# Side-chain choices in a nanobody against a Eubacteriales HTH crp-type protein

The target was an HTH crp-type domain-containing protein from Eubacteriales.

Target sequence: MLNIVSMKNISLTQKIEFTSKRTTREKLLAYLATEAKKSGSSHFCIPFNRQELADYLSVERSAMSAELSKLRDDGVLKFHKNQFDLL

Starting nanobody, numbered sequentially along the chain: QVQLQQSGGGLVQAGGSLRLSCAASGRTSSINNMGWFRQAPGKEREFVGGIGLVIDFTTYADSVRGRFTISRDDAKATVYLQMNSLKPEDTAVYYCATIRRGGRPEEEEDAAIWGQGTQVTVSS

Predicted starting complex, target first:
């Protein structure tokens, strides 16, 4: 048996990953990272308006817009319409 | 506060490879992105590459694109610079740095906390 602290940390992390759905924030971040990688640039356009993106990610539009605003206010990204700059 | 400890580096023959490490300690959850810079003797410090830690992306200076790769190990709070196909002109002191909120990794003036620097020497 491994030490209790090590098992506890692994179990908590794995439980979060296995049993919880990704949050609106997590879905949005993963999507934007994927699009940046495909374009080879931290500046890119996406093929969706906000409602289409929310539908694609299976999230509420208002929640997604709030997360985008938080990311912008935190200096993580900029955006205008469908153009994004990862900072 | 955040501290950056660099390791790796040294002397290598042209065509060889090295991996530099930049381990962060302290309040590392506040770091949004990091940059790698280098300064050759008698030259200004220049951007090498950057990595986003909130949104996962990498960028590179044209002079190293295709040869250098930045990666991360979140469990160790460490960022790596894998340097392949090294050339004598890659000889420099290499620095990692955190980037201030709203800054860009390619902008040296946006760097906030700097590592101590690591010498890389590429002999022909």
């Amino acid at each position: 048996m491994l030490n209790i602290v090590s098992m506890k940390n692994i179990s908590l992390t794995q439980k979060i990953e296995f049993t919880s759905k990704r949050t609106t924030r997590e879905k949005l971040l993963a999507y934007l990272a994927t699009e940046a990688k495909k374009s080879g640039s931290s500046h890119f356009c996406i093929p969706f308006n906000r409602q289409e993106l929310a539908d694609y990610l299976s999230v509420e539009r208002s929640a997604m817009s709030a997360e985008l605003s938080k990311l912008r206010d935190d200096g993580v990204l900029k955006f205008h319409k469908n153009q994004f700059d990862l900072l | 506060q955040v501290q950056l400890q660099q390791s790796g580096g040294g002397l290598v023959q042209a065509g060889g490879s090295l991996r530099l490490s930049c381990a962060a300690s302290g309040r590392t959850s506040s770091i949004n992105n990091m940059g790698w810079f280098r300064q050759a003797p008698g030259k200004e410090r220049e951007f090498v590459g950057g990595i986003g830690l909130v949104i996962d992306f990498t960028t590179y200076a044209d002079s190293v694109r295709g040869r250098f790769t930045i990666s991360r190990d979140d469990a160790k709070a460490t960022v790596y610079l894998q340097m392949n196909s090294l050339k004598p002109e890659d000889t420099a002191v290499y620095y990692c740095a955190t980037i201030r909120r709203g800054g860009r990794p390619e902008e040296e003036e946006d760097a906030a906390i700097w590592g101590q620097g690591t010498q890389v020497t590429v002999s022909s």

All structures and substitution effects described here were predicted by computation, not measured.

## 1. V54I

With V54I in CDR2, predicted affinity held steady. The binder's Val54 had rested against target Val76, and isoleucine also reached target Leu29. The extra methyl group fitted this hydrophobic surface without evident benefit, so the starting design remained the running best.

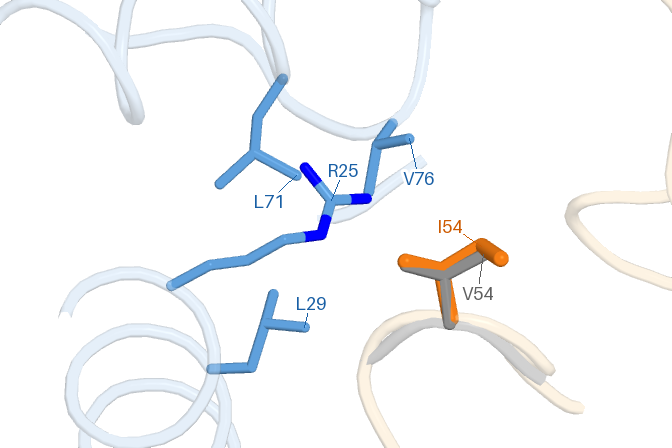
V54I beside target Arg25, Leu29, Leu71 and Val76, with the old side chain gray, the new one orange and target residues blue. Dashes in these pictures mark polar contacts in a single prediction; the text follows the consensus of the predictions, so the two can differ.

## 2. D56K and F57L

The CDR2 pair D56K and F57L came out behind in the prediction. Asp56 had only grazed target Ala33, whereas Phe57 had lain against target Ala36, Ser42 and Leu86. The variant could not be placed reliably on the target, so neither the charge reversal nor the lost ring could be singled out.

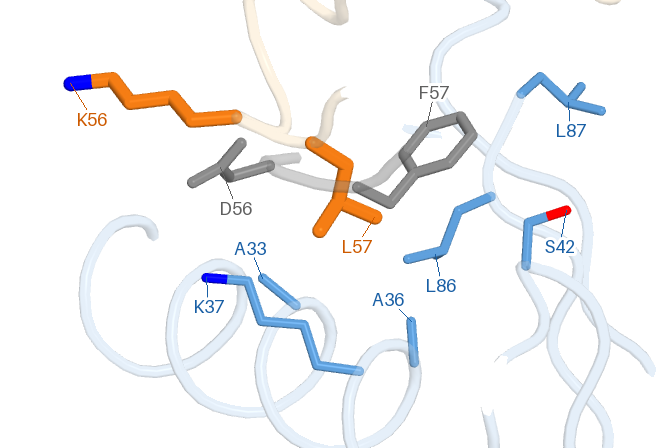
D56K and F57L near target Ala33, Ala36, Lys37, Ser42 and Leu86.

## 3. G52R and F57Y

Together in CDR2, G52R and F57Y were expected to enhance affinity greatly. Gly52 had made no lasting contact, but arginine lay along target Leu86 and Leu87 and hydrogen-bonded to their backbone. Tyr57 kept target Ala36 and Leu86, trading Ser42 for Lys37. The binder's Asn32 and Arg104 also gained hydrogen bonds to the backbone of target Asp74 and Leu86, respectively. Both substitutions entered the running best, their separate contributions unresolved.

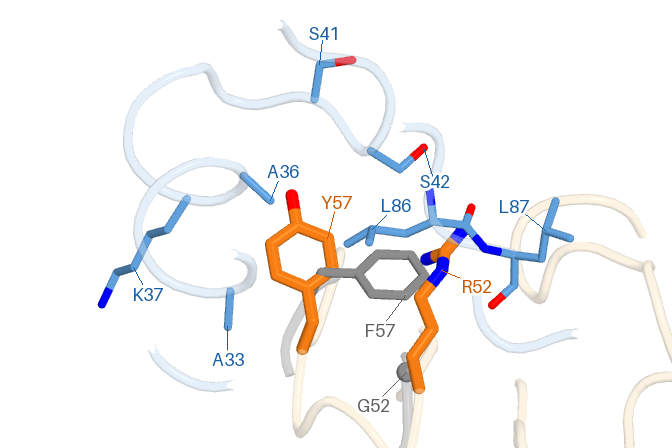
G52R and F57Y with target Ala36, Lys37, Ser42, Leu86 and Leu87.

## 4. D56F

D56F outperformed the running best in silico and was carried forward. Asp56 had no stable contact in that design, and phenylalanine only brushed target Ala33. Its neighbours shifted, however: Ile55 reached target Val76 and Leu77, and Tyr57 hydrogen-bonded to the backbone of target Gly40. The benefit was probably indirect, through the shape of CDR2.

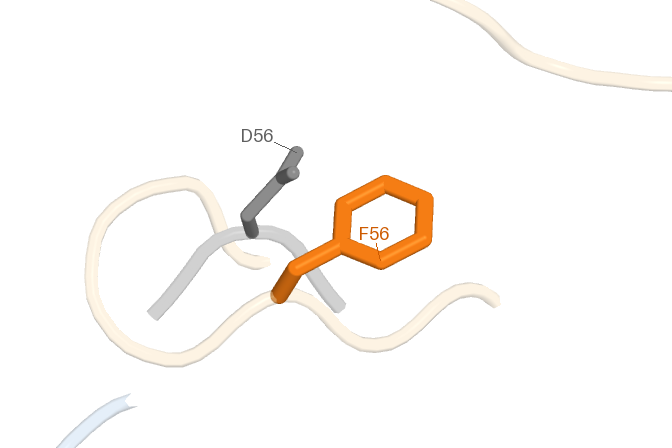
D56F, with no target residue close enough to be drawn.

## 5. R52F and Y57W

Predicted affinity fell sharply with R52F and Y57W. Phe52 still covered target Leu86 and Leu87 but could not donate arginine's hydrogen bonds. Trp57 spread over target Ala36, Lys37 and the Gly40–Ser42 loop without tyrosine's bonds to that loop. The binder's Arg104 also lost a salt bridge to target Asp85. Aromatic bulk apparently failed to replace the polar interactions, though either substitution could have been responsible.

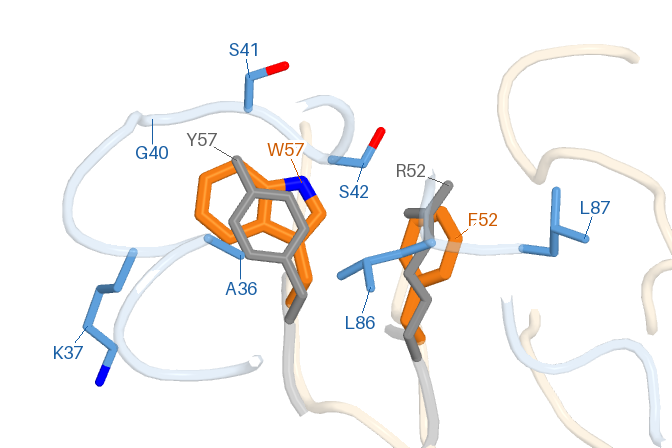
R52F and Y57W against target Ala36, the Gly40–Ser42 loop, Leu86 and Leu87.

## 6. I55L

I55L came out far behind in the prediction. Ile55 had nestled among target Leu29, Leu32, Ala33, Val76, Leu77 and Leu86, and leucine retained only Leu29, Ala33 and Leu86. The binder's Tyr57 also loosened from target Gly40 and Ser41. Because leucine and isoleucine are isomers, the result pointed to shape: moving the branch away from the β-carbon probably spoiled the fit.

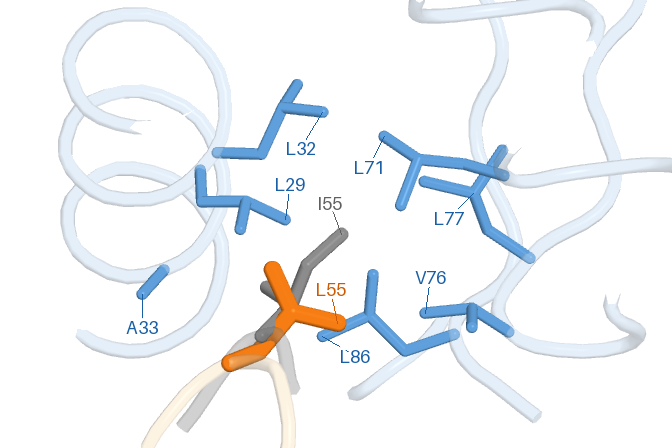
I55L among target Leu29, Leu32, Ala33, Val76, Leu77 and Leu86.

## 7. I55V

Predicted affinity rose with I55V, which joined the running best. Valine kept target Leu32, Ala33 and Leu86 while giving up Leu29, Val76 and Leu77, so the contacts alone did not explain the gain. Valine preserves isoleucine's β-branch in a smaller volume, which may have let the loop sit more comfortably.

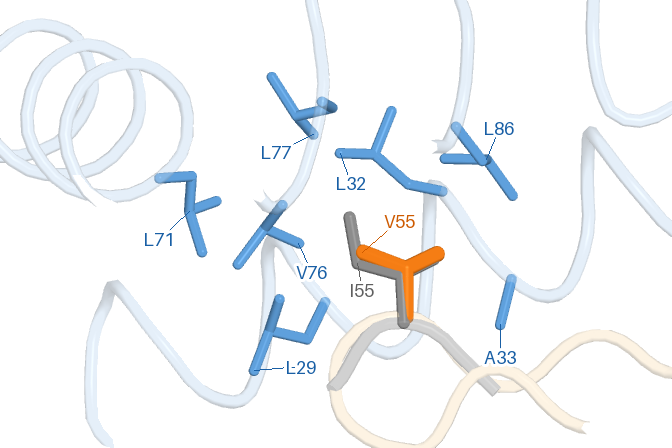
I55V beside target Leu29, Leu32, Ala33, Val76, Leu77 and Leu86.

## 8. F56G

F56G was expected to reduce affinity. Little was lost directly, since Phe56 had only skimmed target Ala33. However, the binder's Val55 let go of target Leu32, and Tyr57 lost its bond to target Gly40. A hydrophobic side chain here may have helped organize the loop, whereas glycine left it more flexible.

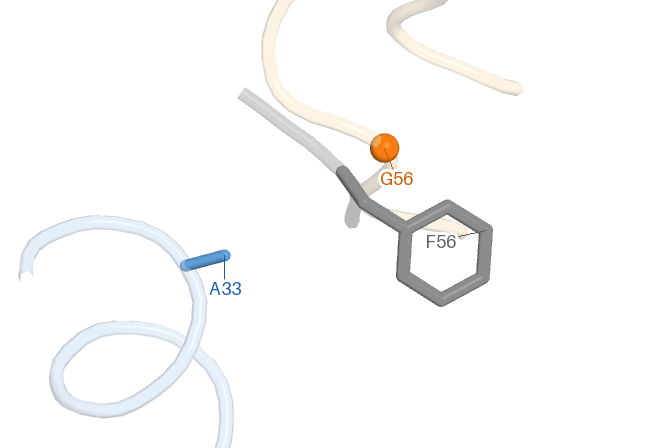
F56G near target Ala33.

## 9. Y57H and R104I

The variant carrying Y57H and the CDR3 substitution R104I underperformed markedly in silico. Histidine kept tyrosine's packing partners but not its bonds to the backbone of target Gly40 and Ser41. Ile104 leaned on target Leu87, giving up arginine's salt bridge to Asp85 and hydrogen bond to Leu86. Either the smaller, more polar ring or the lost charge could have accounted for the drop.

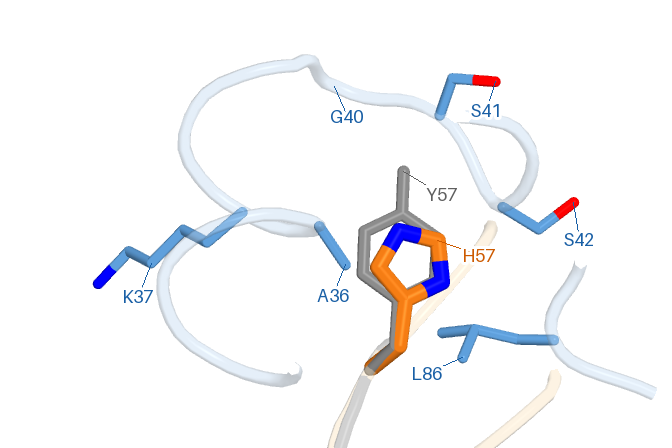
Y57H with target Ala36, Lys37, Gly40, Ser41, Ser42 and Leu86.

## 10. N32H and F56D

Combining N32H in CDR1 with F56D lowered predicted affinity. Histidine lost asparagine's hydrogen bond to the backbone of target Asp74. Asp56 made only glancing contact with target Ala33 and Lys37, and Tyr57 again released target Gly40. Reversing the favorable D56F offered a plausible explanation, although His32 may have contributed.

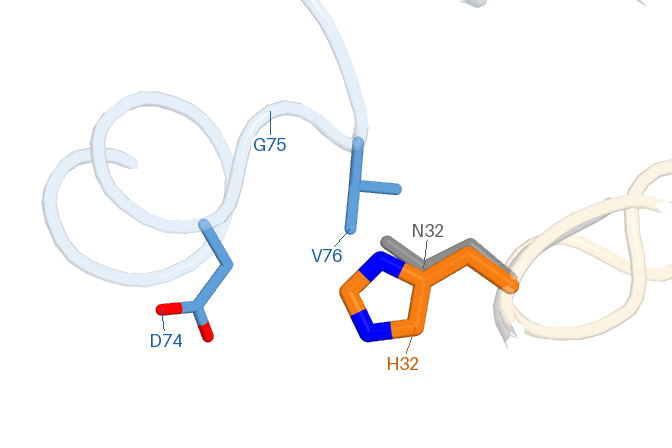
N32H beside target Asp74, Gly75 and Val76.

## 11. F56V and R101N

F56V with R101N in CDR3 came out level in the prediction and was not adopted. Valine, like phenylalanine, just brushed target Ala33. Arg101 had lain against target Asp74 and bonded to the backbone of Asp73, while asparagine scarcely reached Asp74. The binder's Gly102 gained a backbone hydrogen bond with target Gly75, perhaps compensating. Position 56 seemed not to require a ring.

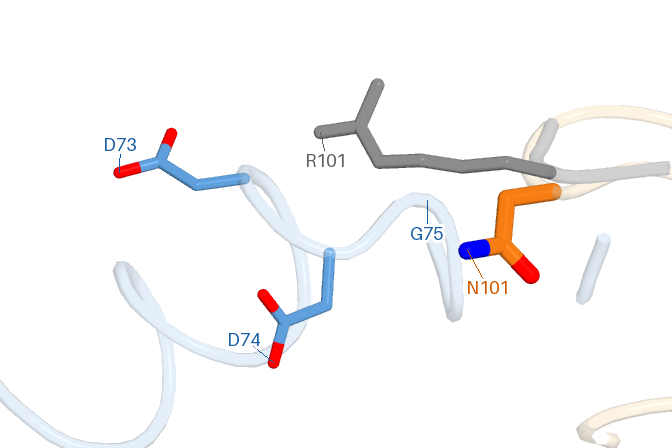
R101N next to target Asp73, Asp74 and Gly75.

## 12. N32G and R101K

Predicted affinity was essentially unchanged by N32G and R101K, and the running best stood. Gly32 made no lasting contact, and Lys101 stayed against target Asp74 without bonding to Asp73. The hydrogen bonds from the binder's Asn32 and Arg101 to this stretch of target backbone therefore appeared dispensable.

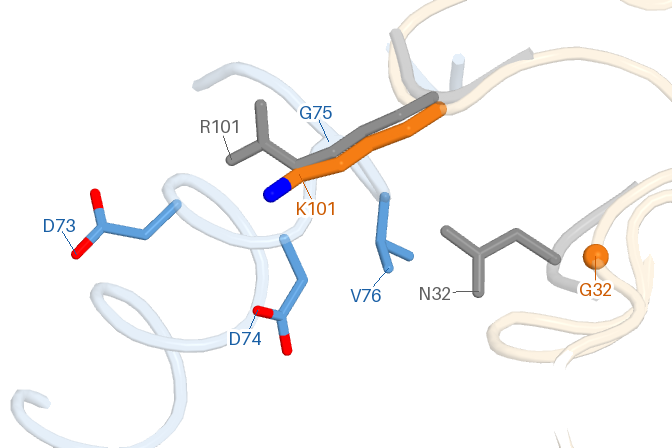
N32G and R101K near target Asp73, Asp74, Gly75 and Val76.

## 13. V55W and G102L

V55W with G102L in CDR3 was expected to reduce affinity severely. Val55 had fitted against target Leu32, Ala33 and Leu86, while Gly102 had lightly touched target Gly75 and Leu87. No dependable binding arrangement emerged for the variant. Tryptophan may have overfilled a site suited to valine, but replacing glycine could also have distorted CDR3.

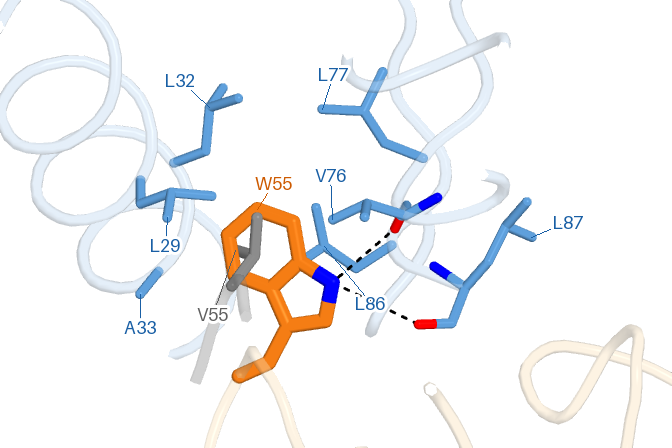
V55W with target Leu29, Leu32, Ala33, Val76, Leu77 and Leu86.

## 14. R52L and R101N

R52L plus R101N fell far behind in the prediction. Leu52 still touched target Leu86 and Leu87 but could not bond to their backbone, and Asn101 again lost the bond to target Asp73. The binder's Asn32 and Tyr57 also released target Asp74 and Leu86, respectively. Since R101N had been tolerated in variant 11, R52L was the likelier cause.

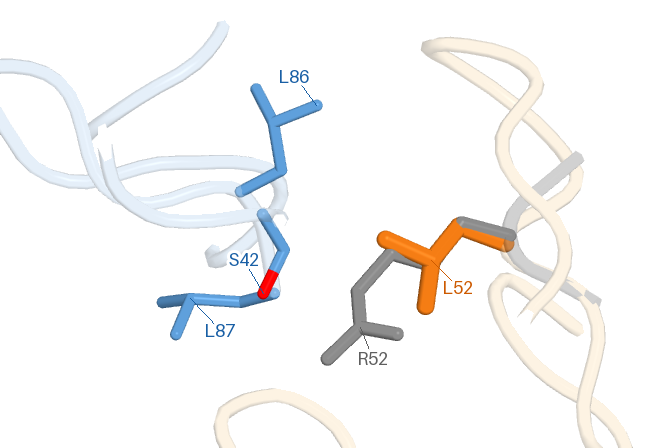
R52L against target Ser42, Leu86 and Leu87.

## 15. Y57F

Y57F performed on a par with the running best in silico and was not kept. Phenylalanine lost the hydrogen bonds to target Gly40 and Ser41 but still covered that loop, Ala36 and Leu86, and added Lys37. The ring thus seemed to matter more than the hydroxyl, suggesting that G52R had supplied most of the gain in variant 3.

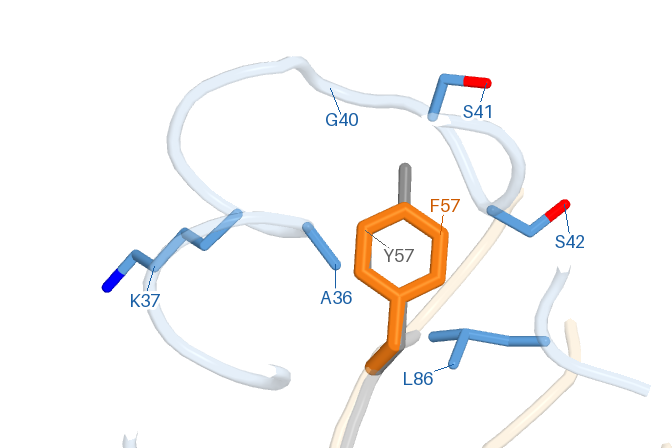
Y57F with target Ala36, Lys37, the Gly40–Ser42 loop and Leu86.

## 16. R101N

On its own, R101N left predicted affinity about where it was, and Arg101 was retained. The bond to target Asp73 disappeared, as did that from the binder's Asn32 to target Asp74. Both losses had also occurred in variant 14, strengthening the case that R52L caused that decline.

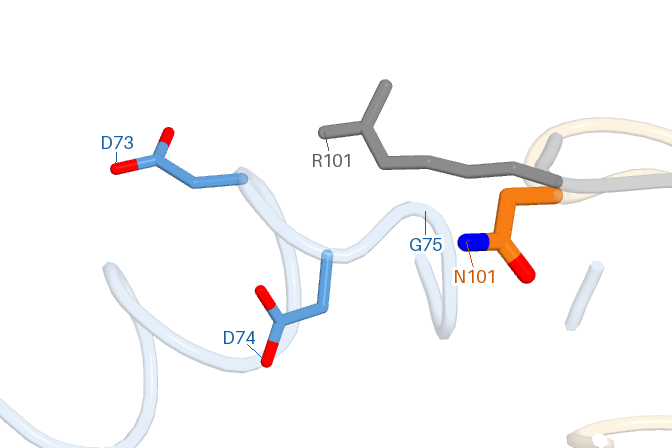
R101N beside target Asp73, Asp74 and Gly75.

## 17. R52G and Y57F

Predicted affinity dropped steeply with R52G and Y57F. Glycine removed the side chain that had gripped target Leu86 and Leu87, and the variant's position on the target became uncertain. Because Y57F alone had been neutral, the comparison implicated the loss of Arg52.

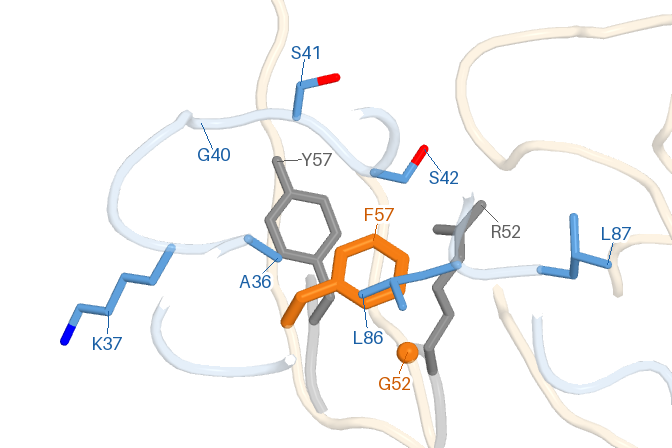
R52G and Y57F near target Ala36, Lys37, Ser42, Leu86 and Leu87.

## 18. N33L and R52K

The pairing of N33L in CDR1 with R52K underperformed heavily in silico. Leu33 lost asparagine's bond to the backbone of target Leu87. Lys52 lay along target Leu86 and Leu87 without arginine's hydrogen bonds. The binder's Asn32 bond and Arg104 salt bridge vanished too. Positive charge alone may not have replaced arginine's planar array of donors, although N33L confounded that reading.

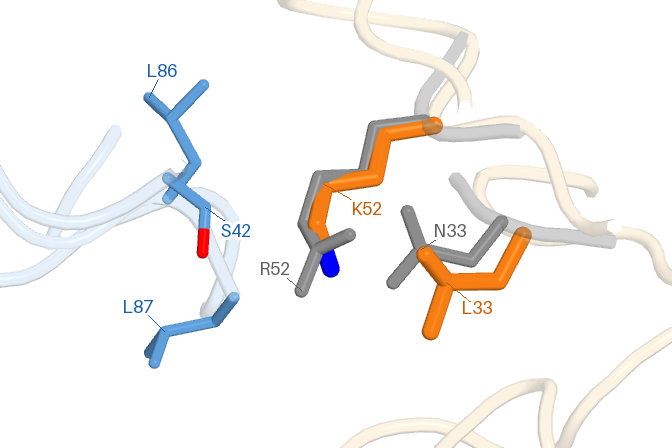
N33L and R52K by target Ser42, Leu86 and Leu87.

## 19. Y57I

Y57I was expected to reduce affinity substantially. Isoleucine touched only target Ala33, abandoning Ala36, Leu86 and the Gly40–Ser42 loop. The binder's Arg52 also stopped packing against target Leu86 and Leu87, and Val55 lost target Leu32. A flat ring apparently spanned this surface, and supported its neighbours, in a way that a branched aliphatic group could not.

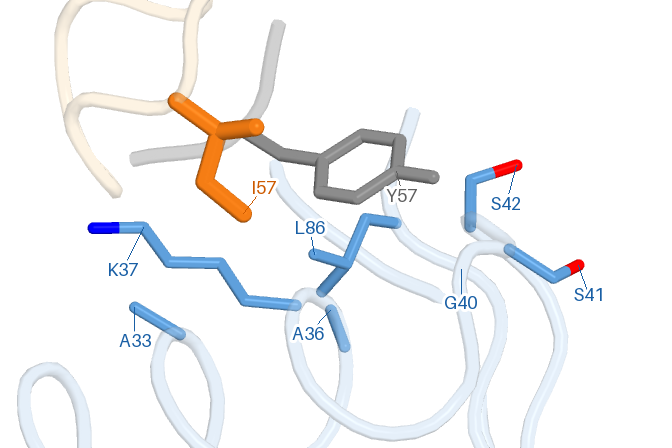
Y57I with target Ala33, Ala36, the Gly40–Ser42 loop and Leu86.

## What the predictions favored

The best design was variant 7, carrying G52R, I55V, D56F and F57Y. It came out far ahead of the start in the prediction, with a confidently modelled interface.

Final sequence: QVQLQQSGGGLVQAGGSLRLSCAASGRTSSINNMGWFRQAPGKEREFVGGIRLVVFYTTYADSVRGRFTISRDDAKATVYLQMNSLKPEDTAVYYCATIRRGGRPEEEEDAAIWGQGTQVTVSS

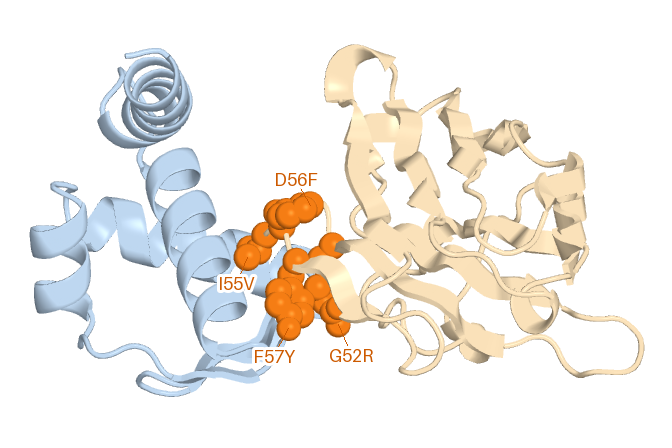
The final complex, with the target pale blue, the binder pale orange and side chains that differ from the start as orange spheres.

The predictions favored an interface carried by CDR2. Position 52 called for arginine, which both packed against target Leu86 and Leu87 and bonded to their backbone. Position 55 suited a small β-branched residue, preferably valine, against target Leu32, Ala33 and Leu86. Position 57 needed a tyrosine or phenylalanine ring across target Ala36, Ser42 and Leu86. Position 56 favored a hydrophobic side chain despite making little contact.

Binder positions 32, 54 and 101 tolerated some change. Asn33 and Arg104, which bonded to target Leu87 and to Asp85 and Leu86, respectively, seemed worth keeping, though neither was tested alone. The predictions argued against replacing Arg52, and against leucine and probably tryptophan at 55, glycine or aspartate at 56, and aliphatic side chains at 57.